Mutating a nanobody against a cupin domain-containing protein

The starting design is a nanobody (VHH) of 123 residues, and its target is a cupin domain-containing protein. All structures and effects on binding here are computed predictions, not measurements.

Target sequence: MPSARKETAPVTIDTPAYAARLVELGGFTVAYETIRIQHDAAPFFKGLPDDRCPCPHWGLVVAGQLTLHYSDHDETIEAGETYYAPAGHLPSSLAGTELITFSPTDQINEVNAVLAAN

Starting nanobody: QVQLVESGGGLAKPGGSLRLSCVATGTLYNIIAMGWYRQAPGKDRELVAEIFNKHLLIYADSVKGRFTISRDDAKNAVYLQMSDLKSEDTAVYYCNIDDLRRVGKRYEESNYWGQGTRVTVSS

The predicted pose of the binder on its target:
Amino acid sequence: MPSARKETAPVTIDTPAYAARLVELGGFTVAYETIRIQHDAAPFFKGLPDDRCPCPHWGLVVAGQLTLHYSDHDETIEAGETYYAPAGHLPSSLAGTELITFSPTDQINEVNAVLAAN
Amino acid sequence: QVQLVESGGGLAKPGGSLRLSCVATGTLYNIIAMGWYRQAPGKDRELVAEIFNKHLLIYADSVKGRFTISRDDAKNAVYLQMSDLKSEDTAVYYCNIDDLRRVGKRYEESNYWGQGTRVTVSS
Repeated sequence: MPSARKETAPVTIDTPAYAARLVELGGFTVAYETIRIQHDAAPFFKGLPDDRCPCPHWGLVVAGQLTLHYSDHDETIEAGETYYAPAGHLPSSLAGTELITFSPTDQINEVNAVLAAN
Repeated sequence: QVQLVESGGGLAKPGGSLRLSCVATGTLYNIIAMGWYRQAPGKDRELVAEIFNKHLLIYADSVKGRFTISRDDAKNAVYLQMSDLKSEDTAVYYCNIDDLRRVGKRYEESNYWGQGTRVTVSS
């Protein structure tokens, strides 16, 4: 399909802390994410290269604020901004942050398998 | 067929303690959340406490500092230690577990509820 919308995308996770809806478009996985509770993401990434996300992301911060933590610097993205996150990031965000992210499907599937196991 | 069995409810006095237990039986794949909800008469079911994955603990403001949630992965169990009980804690308490199964390139979420265990705090 050439398009998707959040309201009809399949629910993958919906918990008090975090919700995500994922749909594949053109070899990319689009994730509609809501971070309800601010939390430390680092434990989820254990076992990935350098314990960080190796999958690139392109995204939009719809609401709230996203911070990408790299080994030598941080980048903060405000609501309304689009961004590119190369490999080596750890995410954090304010509670209530909403994101739309685009990631190569094969790469994000490998990452998500590790995150789900942690 | 996943089943959740709650226990540990009962009658308590104000200031007292109870420990709720919930044990899951059946096939589970990757438990992403385990928690406790409660429903008082005439009110909506509300979250009391949750463990998201293995390390994020979430508490309702009304129970912070008094209740502690924990899990035992070997038993697929979740516990709620309730201390300094108040009459406002009177409710039916429900165990809830979210399980995430990878099927090919997709994930399937299954959400399971227990039958409930009654907690009565009488002044």

Numbering is sequential along each chain, not by an antibody scheme. The binder's CDR2 and framework Leu47 lie against target residues 15 to 18, with CDR2 also reaching His39, Pro43 and Phe44. CDR1 and CDR3 share the target's strand residue Ile13 and touch the helix carrying Asn112 and Ala116. Each variant is made from the best design so far, the incumbent, and compared with it.

The first variant is N30D+L56N. Binder Asn30 rests on target Ala116 and hydrogen-bonds to its backbone, while Leu56 lies against target His39. The prediction suggests far poorer binding, and the variant cannot be placed reliably. Aspartate lacks asparagine's side-chain hydrogen-bond donor and asparagine lacks leucine's hydrophobic surface, so either mutation could be responsible.

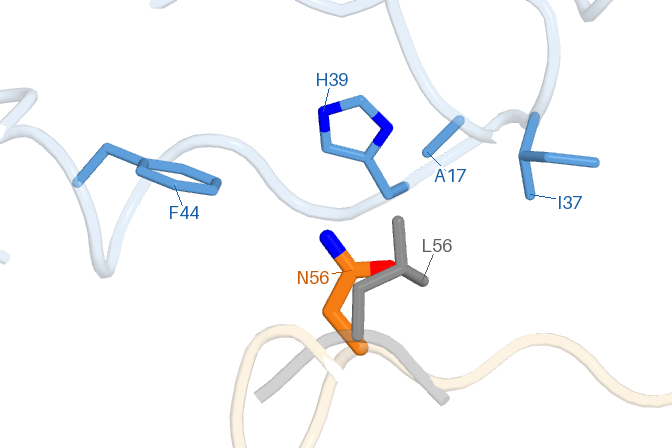
L56N overlaid on the earlier pose near target Ala17, Ile37, His39 and Phe44, with the old side chain gray, the new orange and the target blue. The close-ups each come from a single predicted structure, whose polar contacts are dashed; the description keeps to bonds found in a majority of the models.

In N53W+L100Y, the binder replaces Asn53, which touches target Phe44 and Asn118, and Leu100, which touches target Ile13. Predicted affinity is severely compromised. No dependable pose emerges, though both new side chains are bulky and may crowd the interface.

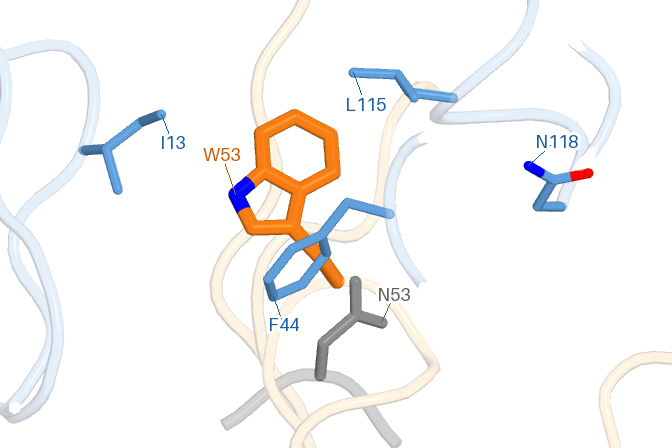
N53W with target Ile13, Phe44, Leu115 and Asn118.

F52L changes a CDR2 ring nestled among target Thr15, Ala17, Tyr18 and Phe44. It produces much weaker modelled binding, with an uncertain pose. Leucine is also hydrophobic, so the loss probably reflects the size and flat shape needed to span this patch.

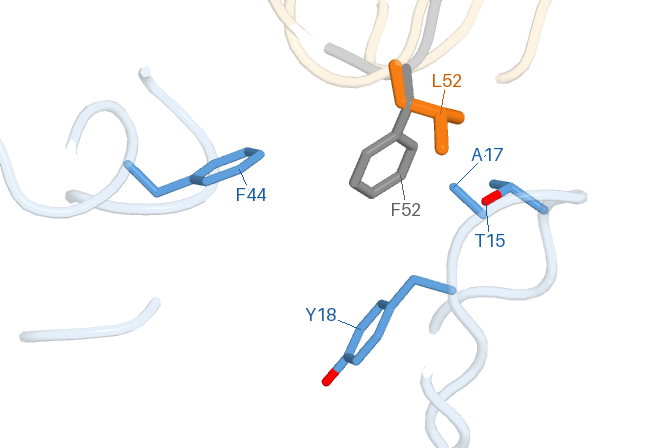
F52L overlaid on the earlier pose, with target Thr15, Ala17, Tyr18 and Phe44.

Y107L+E109L alters CDR3. Binder Tyr107 contacts target Thr12 and Asn112 and hydrogen-bonds to the Ala113 backbone; binder Glu109 contacts target Ile13 and hydrogen-bonds to the Asp14 backbone. For predicted binding, the pair is harmful. The new contacts are unclear, but neither leucine side chain could replace the hydrogen bonds.

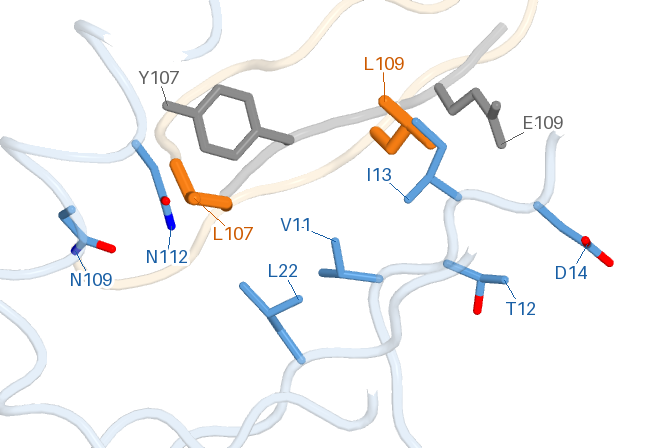
Y107L+E109L with target Val11, Thr12, Ile13, Asp14, Leu22, Asn109 and Asn112.

I58F+L100V enlarges the binder residue touching target Ala17 and shrinks the one touching target Ile13. In short, the computed result is far worse. Without a trustworthy pose, crowding at 58 and lost reach at 100 are both only possibilities.

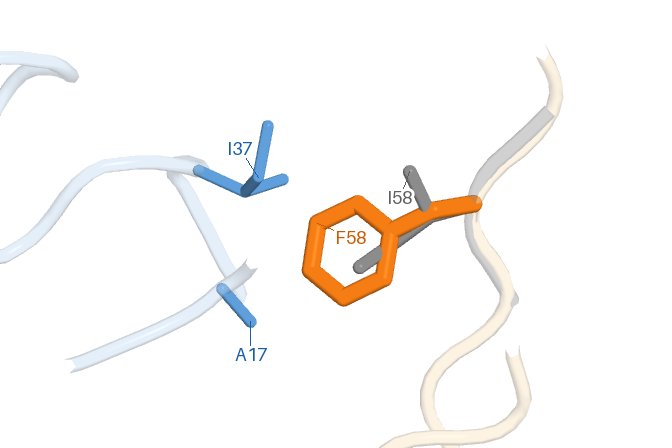
I58F overlaid on the earlier pose, with target Ala17 and Ile37.

H55Y+Y107V replaces binder His55, which leans on target Pro43 and Phe44, and Tyr107, which lies between target Thr12 and the helix. The prediction points to far poorer binding and leaves the placement unresolved. Both variants lacking a ring at 107 have fared badly, although each carries a second mutation.

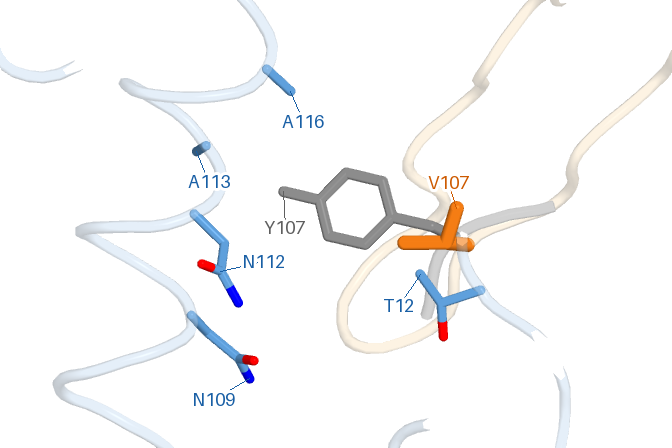
Y107V overlaid on the earlier pose, with target Thr12, Asn109, Asn112, Ala113 and Ala116.

L100F tests the binder's Leu100, against target Ile13, on its own. Expected affinity is compromised, and the pose is unreliable. With tyrosine and valine also appearing in losing variants, this spot may need leucine's particular shape more than general hydrophobicity.

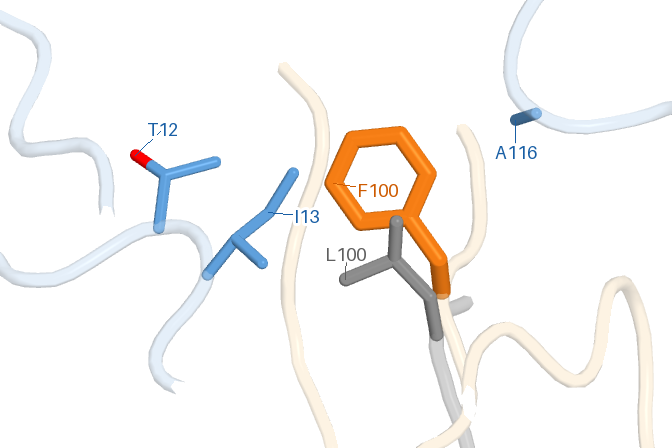
L100F with target Thr12, Ile13 and Ala116.

H55K swaps the binder's ring beside target Pro43 and Phe44 for a flexible, charged chain. It yields weaker predicted binding, with no settled pose. A compact ring plausibly suits these nonpolar neighbors better than lysine does.

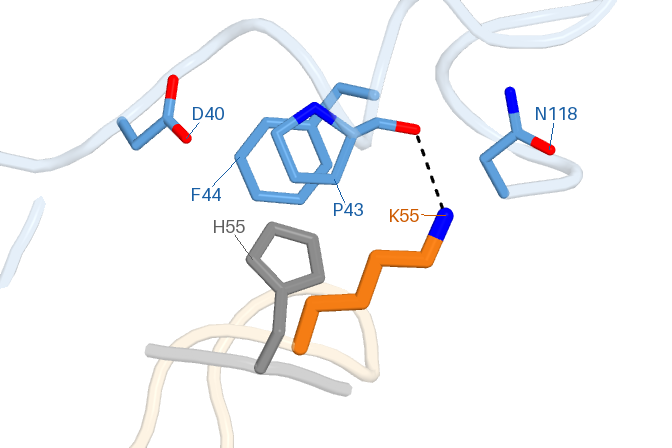
H55K with target Asp40, Pro43, Phe44 and Asn118.

N53G removes the binder side chain that meets target Phe44 and Asn118. For modelled binding, this is beneficial, and the variant becomes the incumbent. Gly53 only grazes those residues and binder His55 loses Phe44, but binder Lys54 gains a backbone-to-backbone hydrogen bond with target Asn118. Glycine probably gives the loop room or flexibility to approach, which would also fit the poor showing of the Trp53 variant.

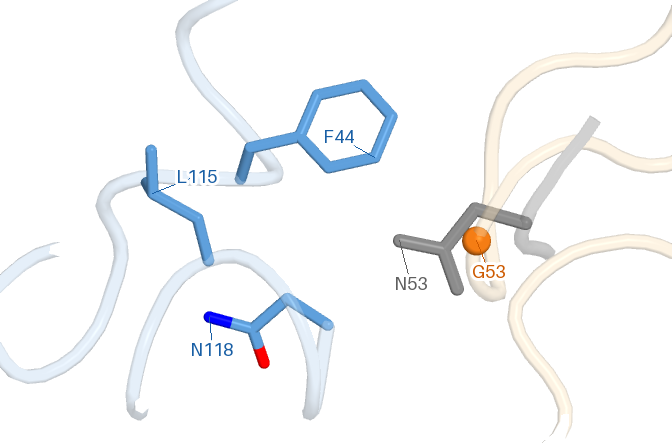
N53G with target Phe44, Leu115 and Asn118.

I58V+R102F changes binder Ile58, on target Ala17, and Arg102, on target Asn109. In a word, the prediction is better, and both mutations are carried forward. Val58 now meets target Ile37, while Phe102 just brushes Asn109. Binder Ala33 gains target Thr15, Glu50 hydrogen-bonds to the target's Ala17 backbone, and Lys105 forms a salt bridge with target Asp106. Binder Glu109 trades target Ile13 and Asp14 for Thr12. The gain may come from this wider resettling, and neither mutation can be credited alone.

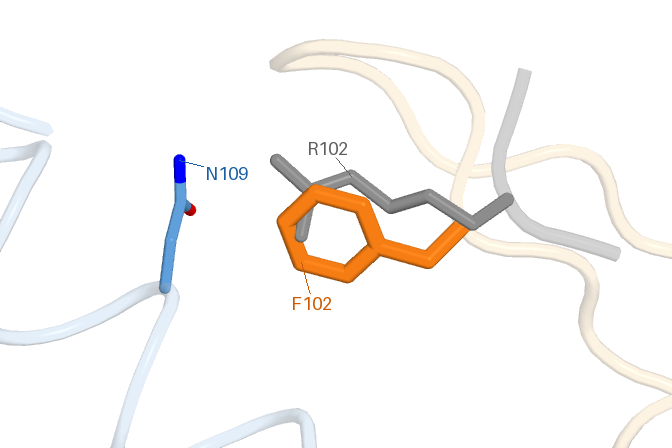
R102F with target Asn109.

L56V+E109Q shortens the binder's Leu56, on target His39, and neutralizes its Glu109, now on target Thr12. The calculation suggests poorer binding. Val56 touches His39 and Phe44, and Gln109 touches Ile13 and bonds to the Asp14 backbone. Binder Tyr107 switches its hydrogen bond from target Asn112 to the Ala113 backbone. The Glu50 hydrogen bond and Lys105 salt bridge disappear, perhaps outweighing the new contacts.

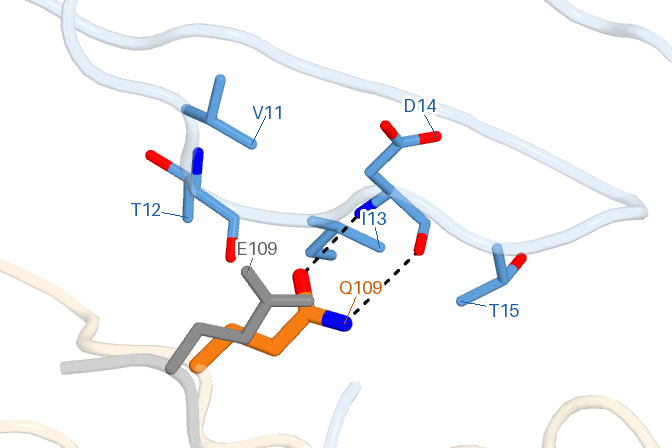
E109Q with target Val11, Thr12, Ile13, Asp14 and Thr15.

N30H+E109Q pairs the same change beside target Thr12 with one at binder Asn30, which rests on target Ala116. Predicted affinity is compromised. His30 keeps Ala116, Gln109 again reaches Ile13 and Asp14, and binder Tyr107 bonds to the Ala113 backbone. However, binder Ile32 loses Ala116, Tyr107 loses Thr12 and the salt bridge breaks. The larger histidine may displace its neighbors.

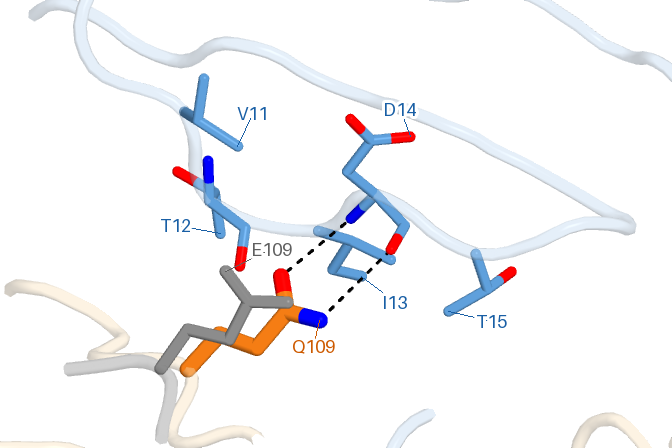
E109Q, from N30H+E109Q, with target Val11, Thr12, Ile13, Asp14 and Thr15.

N30H+L56V combines the binder changes facing target Ala116 and His39. It produces much weaker computed binding. His30 touches Ala116 and bonds to its backbone, and binder Glu109 regains target Ile13, but Val56 has no consistent partner. Valine may hold this edge less securely, though the contacts hardly explain so large a drop.

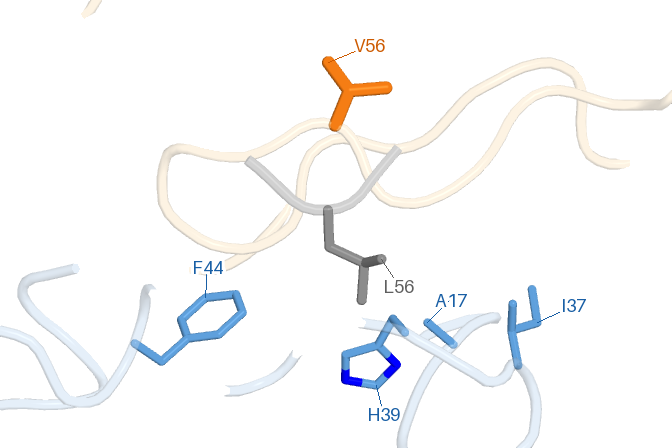
L56V with target Ala17, Ile37, His39 and Phe44.

E109Q alone removes the charge from the binder residue on target Thr12. For predicted binding, it is essentially inconsequential, and the incumbent stays. Gln109 keeps Thr12, adds Ile13 and hydrogen-bonds to the Ile13 and Asp14 backbones, so extra contacts need not bring an advantage. The charge seems dispensable, which casts suspicion on L56V and N30H in the earlier pairs.

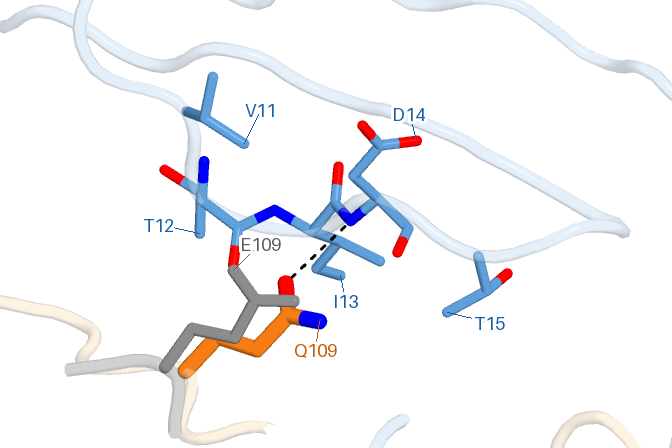
E109Q alone, with target Val11, Thr12, Ile13, Asp14 and Thr15.

L56V+F102R shortens binder Leu56, on target His39, and restores arginine where Phe102 skims target Asn109. Summed up, the prediction is far worse. Val56 reaches His39, Pro43 and Phe44, while Arg102 grazes Ala113. Binder Asn30 bonds to the target's Ala116 backbone and Arg106 finds target Pro10. Meanwhile, binder Phe52 trades target Thr15 for His39, His55 loses Pro43 and the salt bridge goes. CDR2 appears to shift unfavorably, though either mutation could contribute.

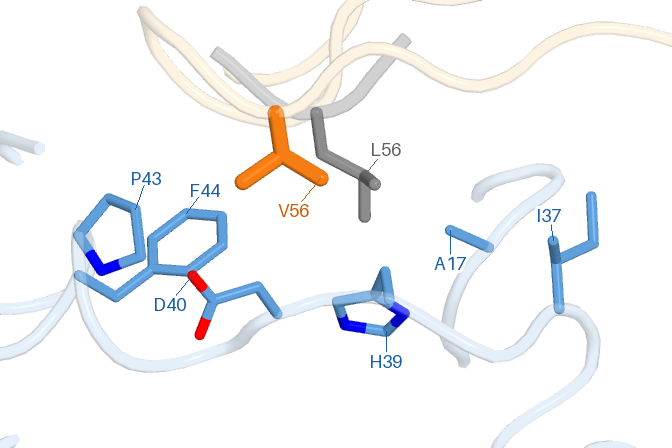
L56V with target Ala17, Ile37, His39, Asp40, Pro43 and Phe44.

R106K+Y107W changes binder Arg106, which has no lasting target contact, and Tyr107, which now touches target Thr12, Leu22 and Asn112 and hydrogen-bonds to Asn112. The prediction suggests better binding, and this variant becomes the incumbent. Lys106 also stays free, while Trp107 lies on target Asn112 and Ala113 and hydrogen-bonds to target Asn109. Binder Glu109 recovers target Ile13 and the Asp14 backbone, although the salt bridge is lost. Tryptophan's broad ring and NH donor plausibly suit the helix, but its effect is not separated from that of R106K.

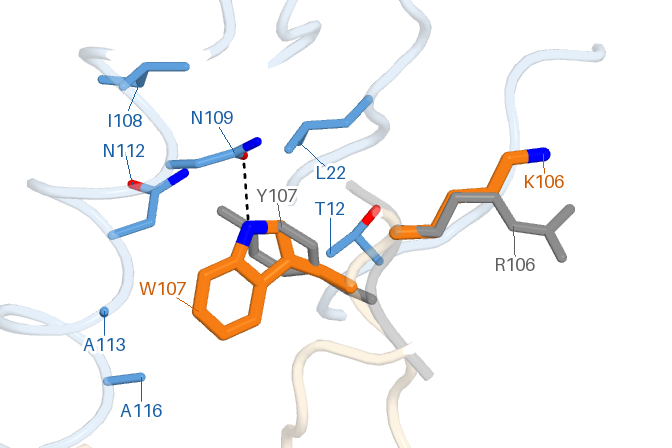
R106K+Y107W with target Thr12, Leu22, Ile108, Asn109, Asn112, Ala113 and Ala116.

The best design overall carries N53G+I58V+R102F+R106K+Y107W. It is predicted to bind far better than the start, with a confidently modelled interface.

Final nanobody: QVQLVESGGGLAKPGGSLRLSCVATGTLYNIIAMGWYRQAPGKDRELVAEIFGKHLLVYADSVKGRFTISRDDAKNAVYLQMSDLKSEDTAVYYCNIDDLRFVGKKWEESNYWGQGTRVTVSS

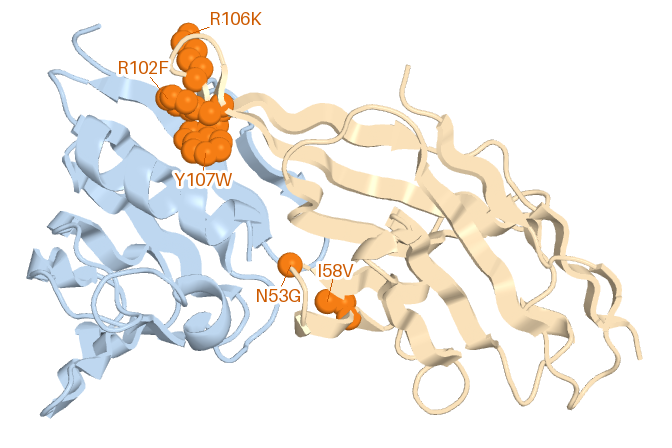
The final complex, with the target pale blue, the binder pale orange and side chains that differ from the start as orange spheres.

For this target, the predictions favor closely fitted nonpolar contacts supported by hydrogen bonds to its backbone. The binder needs Phe52 across target Thr15, Ala17, Tyr18 and Phe44, Leu100 on Ile13 and His55 by Pro43. Glycine at binder position 53 is preferred, apparently letting Lys54 reach the target's Asn118 backbone. Binder Glu50 bonds to the Ala17 backbone, and either glutamate or glutamine at 109 can bond to that of Asp14.

Evidence from paired mutations is less certain, but it favors a binder with Asn30 on target Ala116, Leu56 on His39, a small hydrophobe at 58 near Ile37, Phe102 by Asn109 and a large, hydrogen-bonding aromatic at 107 against the helix. The salt bridge to target Asp106 appears optional.

The predictions argue against leucine at binder position 52, lysine at 55 and phenylalanine at 100. More tentatively, they discourage aspartate or histidine at 30, bulk at 53 or 58, valine or asparagine at 56, and aliphatic side chains at 107.